The surface this nanobody covered was a stretch of helices and loops on a DUF6950 domain-containing protein from Paracoccus. It combined a hydrophobic patch of leucine, methionine and phenylalanine with several acidic side chains and a few arginines. All structures and binding outcomes here came from computational prediction, and none was measured in an experiment.

Target sequence: MADRLGAFVEATASRPWDWATDNCTFWVADWALMRWGADFAARYRDRCRSEADAAALTAGGLVALVEPEIALPRKDAPAEGDIGVIEFRGRQVSAIWSGSHWLIRTPRGVAMVRARAIAIWGD

Starting nanobody: QVQLQESGGGLVQPGGSLRLSCAASGSISSISQAGWYRQAPGKQREPVAISLANGATVYAEPVKGRFTISRDNAQNKVYLQMNSLKPEDTAVYYCWLRPRGKRERSWGQGTQVTVSS

Backbone model:
Amino acid sequence: MADRLGAFVEATASRPWDWATDNCTFWVADWALMRWGADFAARYRDRCRSEADAAALTAGGLVALVEPEIALPRKDAPAEGDIGVIEFRGRQVSAIWSGSHWLIRTPRGVAMVRARAIAIWGD
Amino acid sequence: QVQLQESGGGLVQPGGSLRLSCAASGSISSISQAGWYRQAPGKQREPVAISLANGATVYAEPVKGRFTISRDNAQNKVYLQMNSLKPEDTAVYYCWLRPRGKRERSWGQGTQVTVSS
């Protein structure tokens, strides 16, 4: 498990930010596809080309947007490689649990943050 | 429904090379992600290589540096170049892809690769 997450982060962290292909939610969805075989963001990838599009899609809350598409069990605590939505700087952000921190995709790369999890999914 | 067919497998000596191809047919607009799995006799399927939507590629550790995944989005084809083959690479190789707009992956039928002297 650790080798797969490390390989994923290494392969993706230096890729250019792109609201259509590589943002905080689509990055986590690529990991979910790799880990569990399903892309929970598939419906939204064609509807997001800009920051304004992302804001419109998430206007009702990121958990509300993604939870119906995630077939994984909701959890109270994360294990390494689990996915979640965290509260970060007053916003809901998609993230991957590293075993010790939440990993988030930012325009500058991947950041490790400590934050309150709003929702956690995994097997 | 999308159908996938692998080709390019066969018998090769250790140290040799093979290039696997995977052709998609049916109702497909474009490839979002794609990859290869393999299954050796008596073992579970294991991931080999993945090509992600953002163009990044991820490899299983035993094949890193020897195998290269690539794709031709215009022709809806996926490839696996396998170099420096070892007997441990003997398996049925399956391609998969996730078409744009579909949550689930579509799988191919598999192609046998045998590395033996």

Residues are numbered sequentially along each chain, not by an antibody scheme. Edited residues always belong to the binder, and the partners they touch belong to the target. Each candidate was built from, and compared with, the best design so far, called the baseline.

The first candidate was Gln33His + Pro99Phe. In CDR1, Gln33 had hydrogen-bonded to the target's Asp30 and Asp39 and rested on its Leu33, while Pro99 in CDR3 had no consistent partner. The pair was predicted to be advantageous and became the baseline. His33 kept the Asp30 bond and the Leu33 contact, and Phe99 found no lasting partner either. The binder's Pro47, Arg98 and Arg105 also picked up contacts, so neither edit could be credited alone.

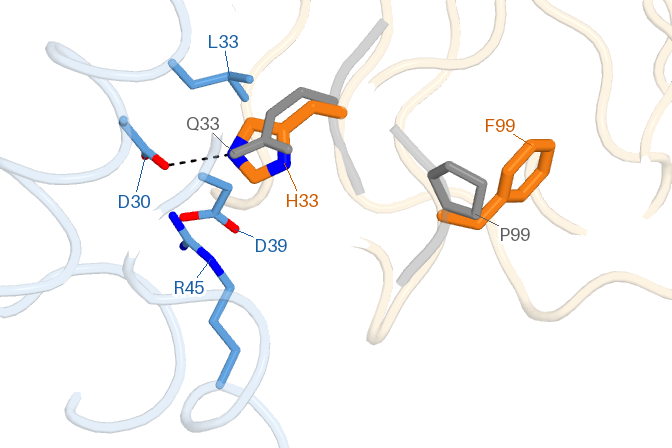
Gln33His + Pro99Phe near the target's Asp30, Leu33 and Asp39, with old side chains gray, new ones orange and target residues blue. Dashes in these pictures mark polar contacts in a single prediction; the discussion ignores those that don't recur across predictions.

Arg98Ile changed a CDR3 arginine that lay against Leu33 and formed a salt bridge with Asp39, close to the target's Arg45. This was predicted to strengthen binding greatly, and the edit was carried forward. Ile98 touched only Leu33. Removing a positive charge beside Arg45, while offering the leucine a hydrophobic neighbor, probably outweighed the lost salt bridge.

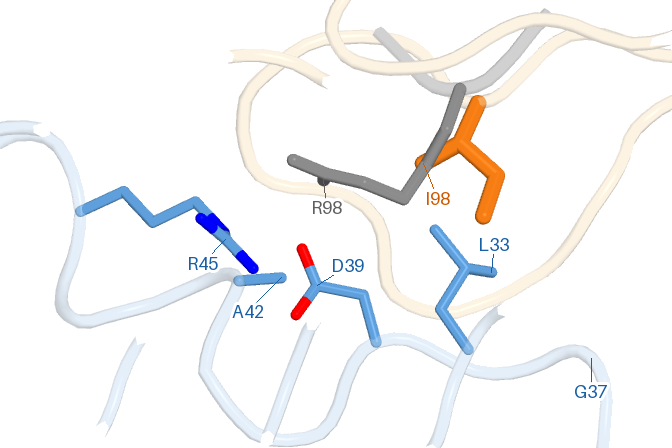
Arg98Ile with the target's Leu33, Asp39 and Arg45.

In CDR2 came Asn54Gln + Gly55Phe. Asn54 had nestled against Arg15 and Asp22, with a backbone hydrogen bond to the former and another hydrogen bond to the latter; Gly55 only grazed Arg15. The candidate came out far behind in the prediction. Gln54 met Thr21 instead, and Phe55 had no regular contact. Either the longer amide or the loss of a flexible glycine may have disturbed the loop.

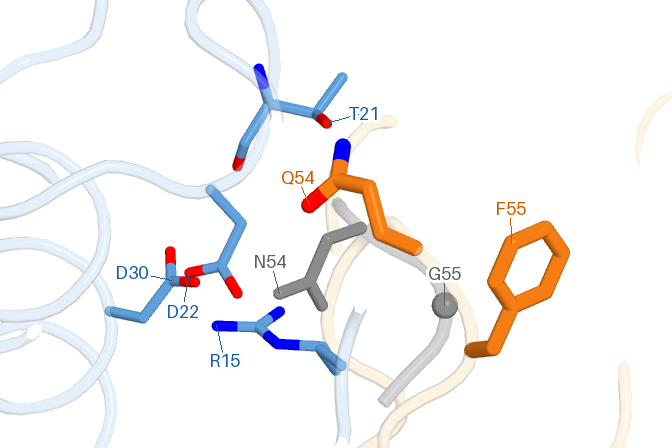
Asn54Gln + Gly55Phe beside the target's Arg15, Thr21 and Asp22.

Arg103Leu replaced a CDR3 residue that made a backbone-to-backbone hydrogen bond with Asp39 and also bonded to the backbone of Glu69. The swap was predicted to be very damaging. Leu103 kept the Asp39 bond but lost the one to Glu69, suggesting that this acidic area suited a long, positive hydrogen-bond donor.

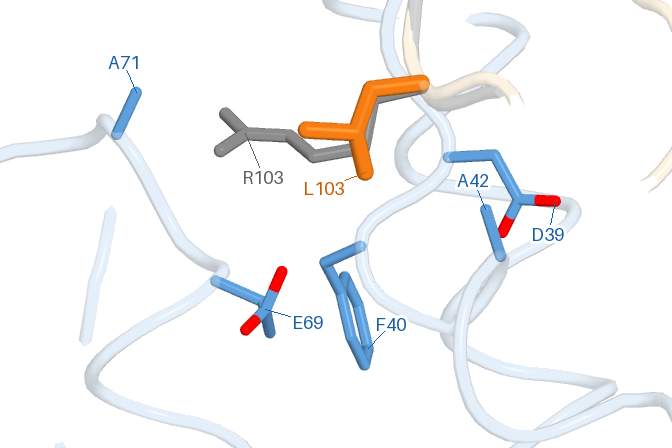
Arg103Leu with the target's Asp39 and Glu69.

Ile50Val + Trp96Tyr shrank two side chains: Ile50 in CDR2 had leaned on Met34, and Trp96 in CDR3 had brushed Leu33. Binding was predicted to weaken. Both replacements kept the same partners, so the contacts offered little explanation, though smaller residues may have filled the space less well.

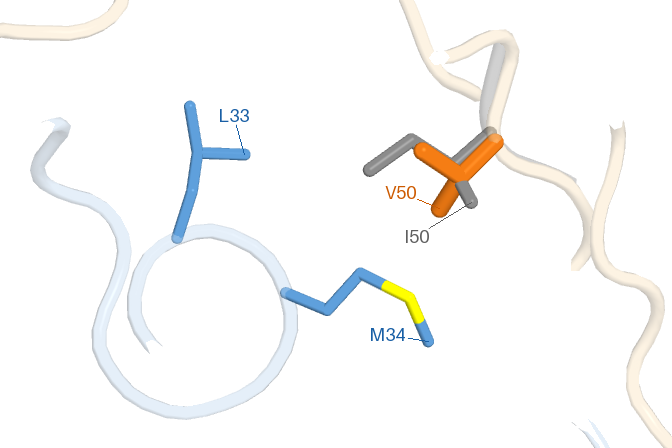
Ile50Val near the target's Leu33 and Met34.

Asn54Gly removed the side chain that lay between Arg15 and Asp22. It was predicted to be tolerated, with essentially no change, and the baseline stayed. Gly54 lost the Asp22 contacts but retained the backbone bond to Arg15, which was perhaps the more important interaction.

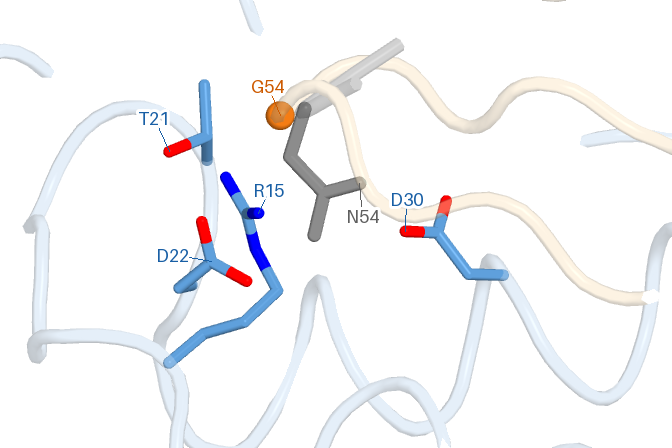
Asn54Gly with the target's Arg15 and Asp22.

His33Arg altered the CDR1 histidine, which in this baseline touched the target's Leu33 and hydrogen-bonded to Asp39. The candidate came out behind in the prediction. Arg33 stayed on Leu33 and gained a salt bridge with Asp30, but it gave up Asp39 and brought its charge near Arg45. That repulsion may have cost more than the bridge returned.

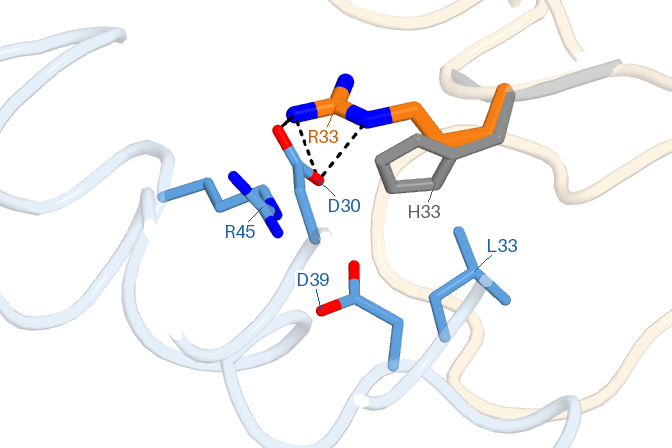
His33Arg among the target's Asp30, Leu33, Asp39 and Arg45.

Thr57Ser + Gly101Asp involved the fringe of the interface, where Thr57 in CDR2 skimmed Ala11 and Gly101 in CDR3 skimmed Ala42. Together they were predicted to weaken binding sharply. The new residues made the same faint contacts, leaving the loss unexplained. An aspartate might have restricted the loop or sat poorly near an acidic surface.

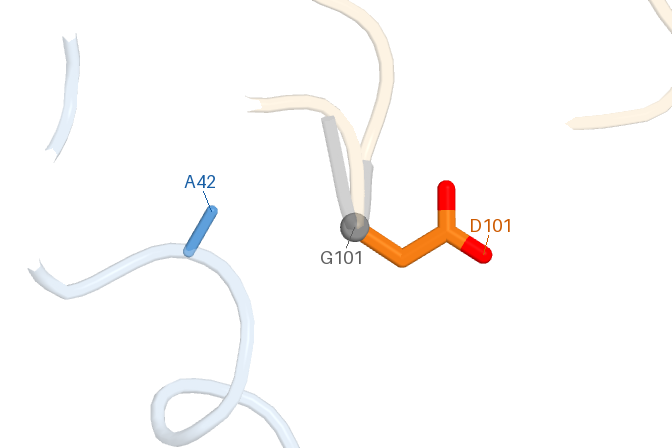
Gly101Asp next to the target's Ala42.

Val58Asn put a polar amide in place of a CDR2 valine seated on Ala7, Phe8 and Met34. The prediction placed it far behind. Asn58 held only Met34, and the binder's Leu52 also came away from Phe8. This hydrophobic patch probably could not repay an amide for the water it had to shed.

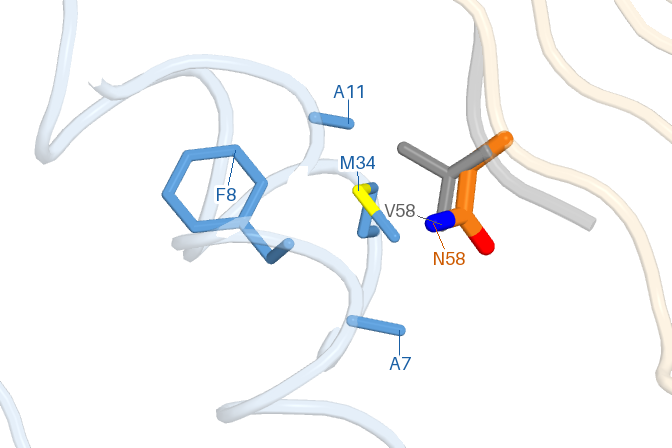
Val58Asn with the target's Ala7, Phe8 and Met34.

His33Asp + Asn54Asp exchanged the histidine bonded to Asp39 and the asparagine bonded to Asp22 for acids. The combination was predicted to be severely damaging. No reliable binding pose emerged, so new contacts could not be read. Repulsion from the target's aspartates was a plausible cause at either position.

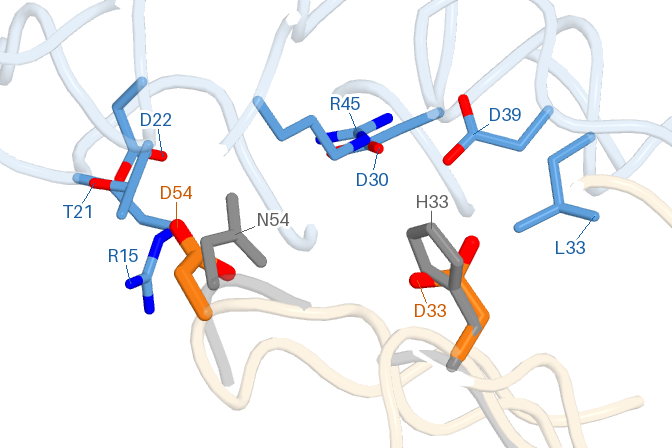
His33Asp + Asn54Asp, laid onto the earlier design's pose, with the target's Asp22, Asp30 and Asp39.

Arg105Leu changed a CDR3 arginine resting on Gly37. Predicted binding weakened greatly. Leu105 still sat on Gly37, and the only contact lost was between the binder's Leu52 and Phe8, so the reason was unclear. The arginine's charge may have helped against this acidic surface.

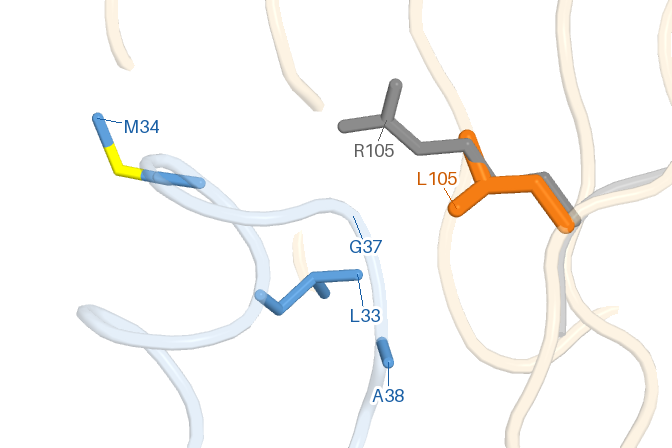
Arg105Leu near the target's Gly37 and Ala38.

Ile50Leu + Leu52Phe reshaped two CDR2 residues, the first lying on Met34 and the second on Phe8 and Asp30. The pair came out level in the prediction and was not adopted. Leu50 kept Met34, and Phe52 extended its reach to Leu33 and Met34, but the binder's Val58 lost Ala7 and Phe8. The gains and losses seemed to cancel.

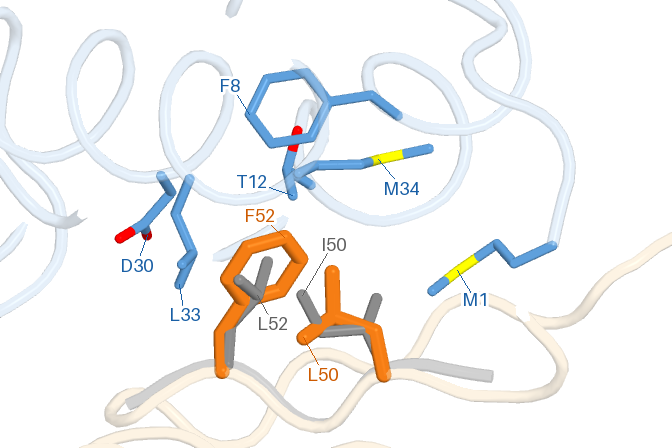
Ile50Leu + Leu52Phe with the target's Phe8, Asp30, Leu33 and Met34.

Asn54Glu returned to the asparagine that bonded with Arg15 and Asp22. It was predicted to be highly damaging. Glu54 lost both bonds, touched Thr21 and placed its charge near Asp22 and Asp30. Since glycine had been tolerated and glutamine had shifted in the same way, excess length and charge repulsion were the likely problems.

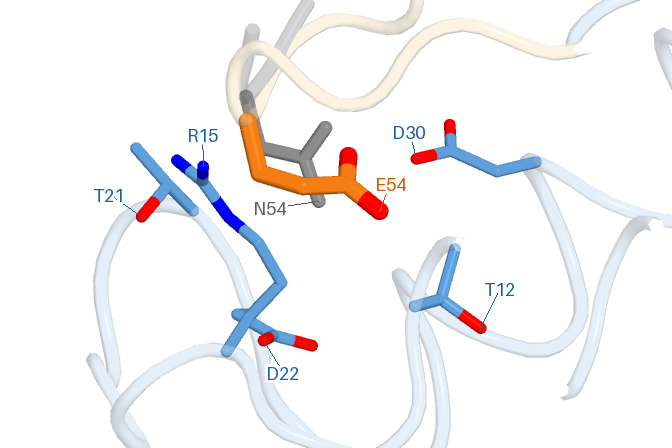
Asn54Glu beside the target's Arg15, Thr21, Asp22 and Asp30.

His33Lys substituted a flexible amine for the ring that contacted the target's Leu33 and Asp39. This candidate fell far behind in the prediction, and its pose was too uncertain to interpret. Taken with the arginine result, it suggested that a long cation fitted poorly here despite the nearby aspartates.

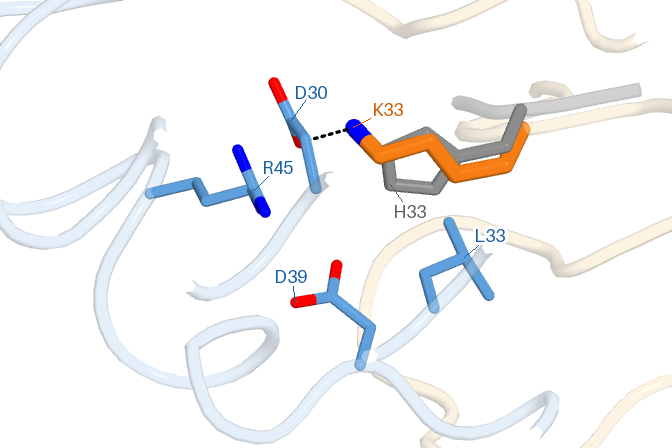
His33Lys with the target's Asp30, Leu33, Asp39 and Arg45.

Ala56Phe + Gly101Ala enlarged two small residues. Ala56 in CDR2 had lightly touched Ala11, Thr12 and Arg15, and Gly101 had just reached Ala42. The edits were predicted to weaken binding drastically, and no dependable pose was found. The ring may have lacked room, or CDR3 may have needed its glycine, which an earlier losing pair had also removed.

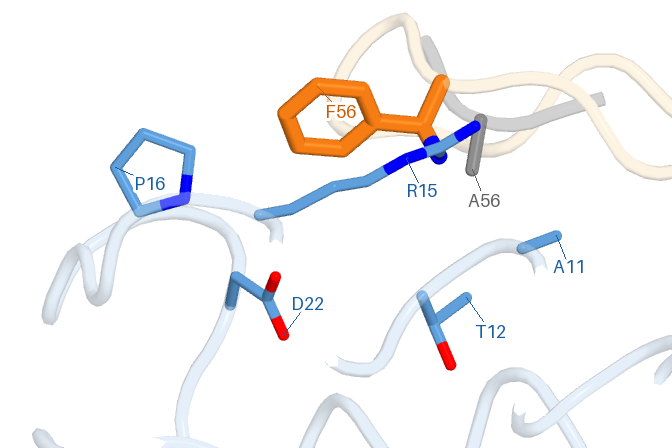
Ala56Phe near the target's Ala11, Thr12 and Arg15.

Leu52Ile moved a branch point in the side chain lying against Phe8 and Asp30. Modelled binding was much weaker. Ile52 had the same partners, so the contacts did not account for the drop. Branching next to the backbone may have strained CDR2, which would fit with phenylalanine having been accepted here alongside Ile50Leu.

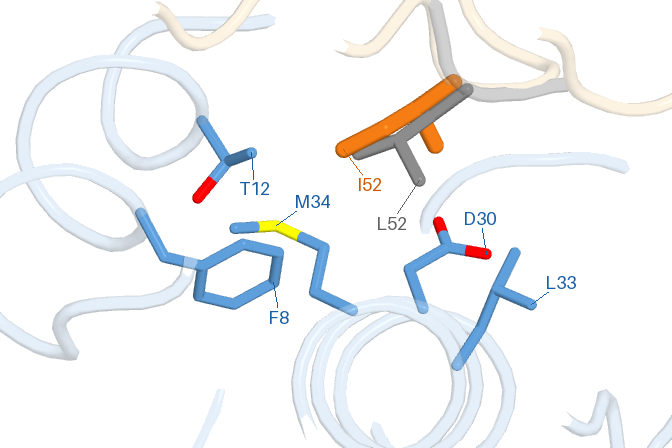
Leu52Ile with the target's Phe8 and Asp30.

Arg100Glu + Arg103Trp replaced two CDR3 arginines, one salt-bridged to Asp46 and the other bonded to Asp39 and Glu69. The prediction put this candidate well behind, with no trustworthy pose. Glu100 would have faced a like charge, and Trp103 removed an arginine that had already been costly to lose, so either could have been responsible.

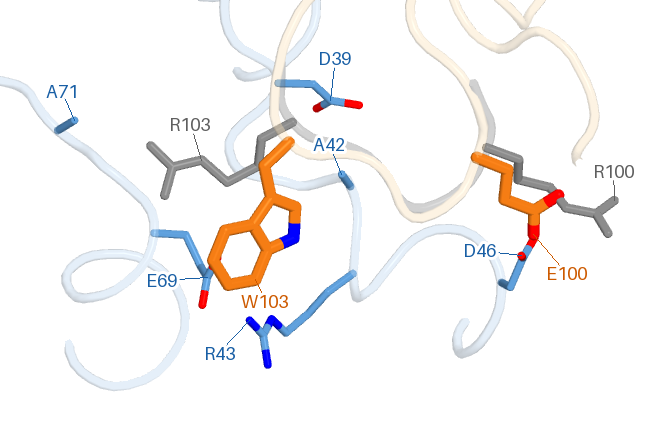
Arg100Glu + Arg103Trp, laid onto the earlier design's pose, with the target's Asp39, Asp46 and Glu69.

Ala53Arg lengthened a CDR2 residue that had only glancing contact with Arg45. It was predicted to strengthen binding and became the baseline. Arg53 lay along the target's Arg45 and formed a salt bridge with Asp46. Reaching that acid probably made the neighboring positive charge acceptable.

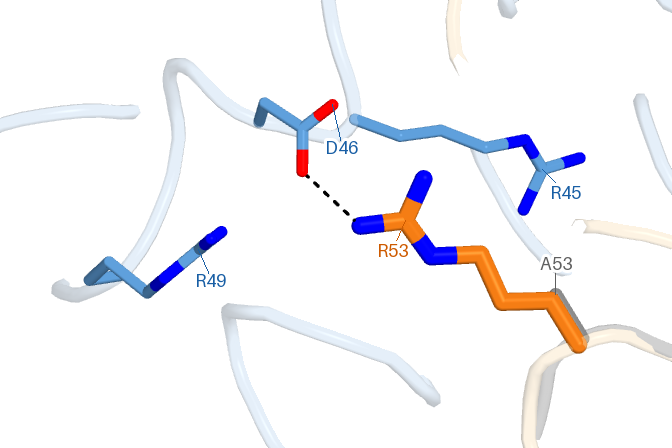
Ala53Arg with the target's Arg45, Asp46 and Arg49.

The best design overall therefore carried Gln33His + Ala53Arg + Arg98Ile + Pro99Phe. It came out far ahead of the starting nanobody in the prediction, with a confidently modelled interface.

Final nanobody: QVQLQESGGGLVQPGGSLRLSCAASGSISSISHAGWYRQAPGKQREPVAISLRNGATVYAEPVKGRFTISRDNAQNKVYLQMNSLKPEDTAVYYCWLIFRGKRERSWGQGTQVTVSS

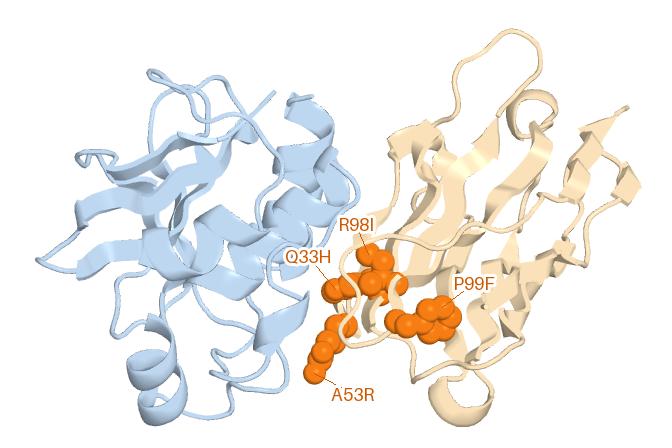
The whole final complex, with the target pale blue, the binder pale orange and side chains that differ from the start shown as orange spheres.

For this target, the predictions favored hydrophobic side chains over Ala7, Phe8, Leu33 and Met34, supplied by the binder's Ile50, Trp96, Ile98 and Val58, with leucine preferred to isoleucine at nearby position 52. They favored histidine over a long cation at binder position 33, and a compact residue at 54 that preserved the backbone bond to the target's Arg15. Around the edge they favored arginines: the binder's Arg53 and Arg100 toward Asp46, Arg103 toward Asp39 and Glu69, and Arg105 over Gly37.

The things to avoid, by these predictions, were acids facing the target's aspartates, a polar residue at binder position 58, and a positive charge at 33 or 98, where it approached the target's Arg45. Keeping the binder's Gly55, Ala56 and Gly101 small also looked prudent, although they were only ever changed in pairs of edits.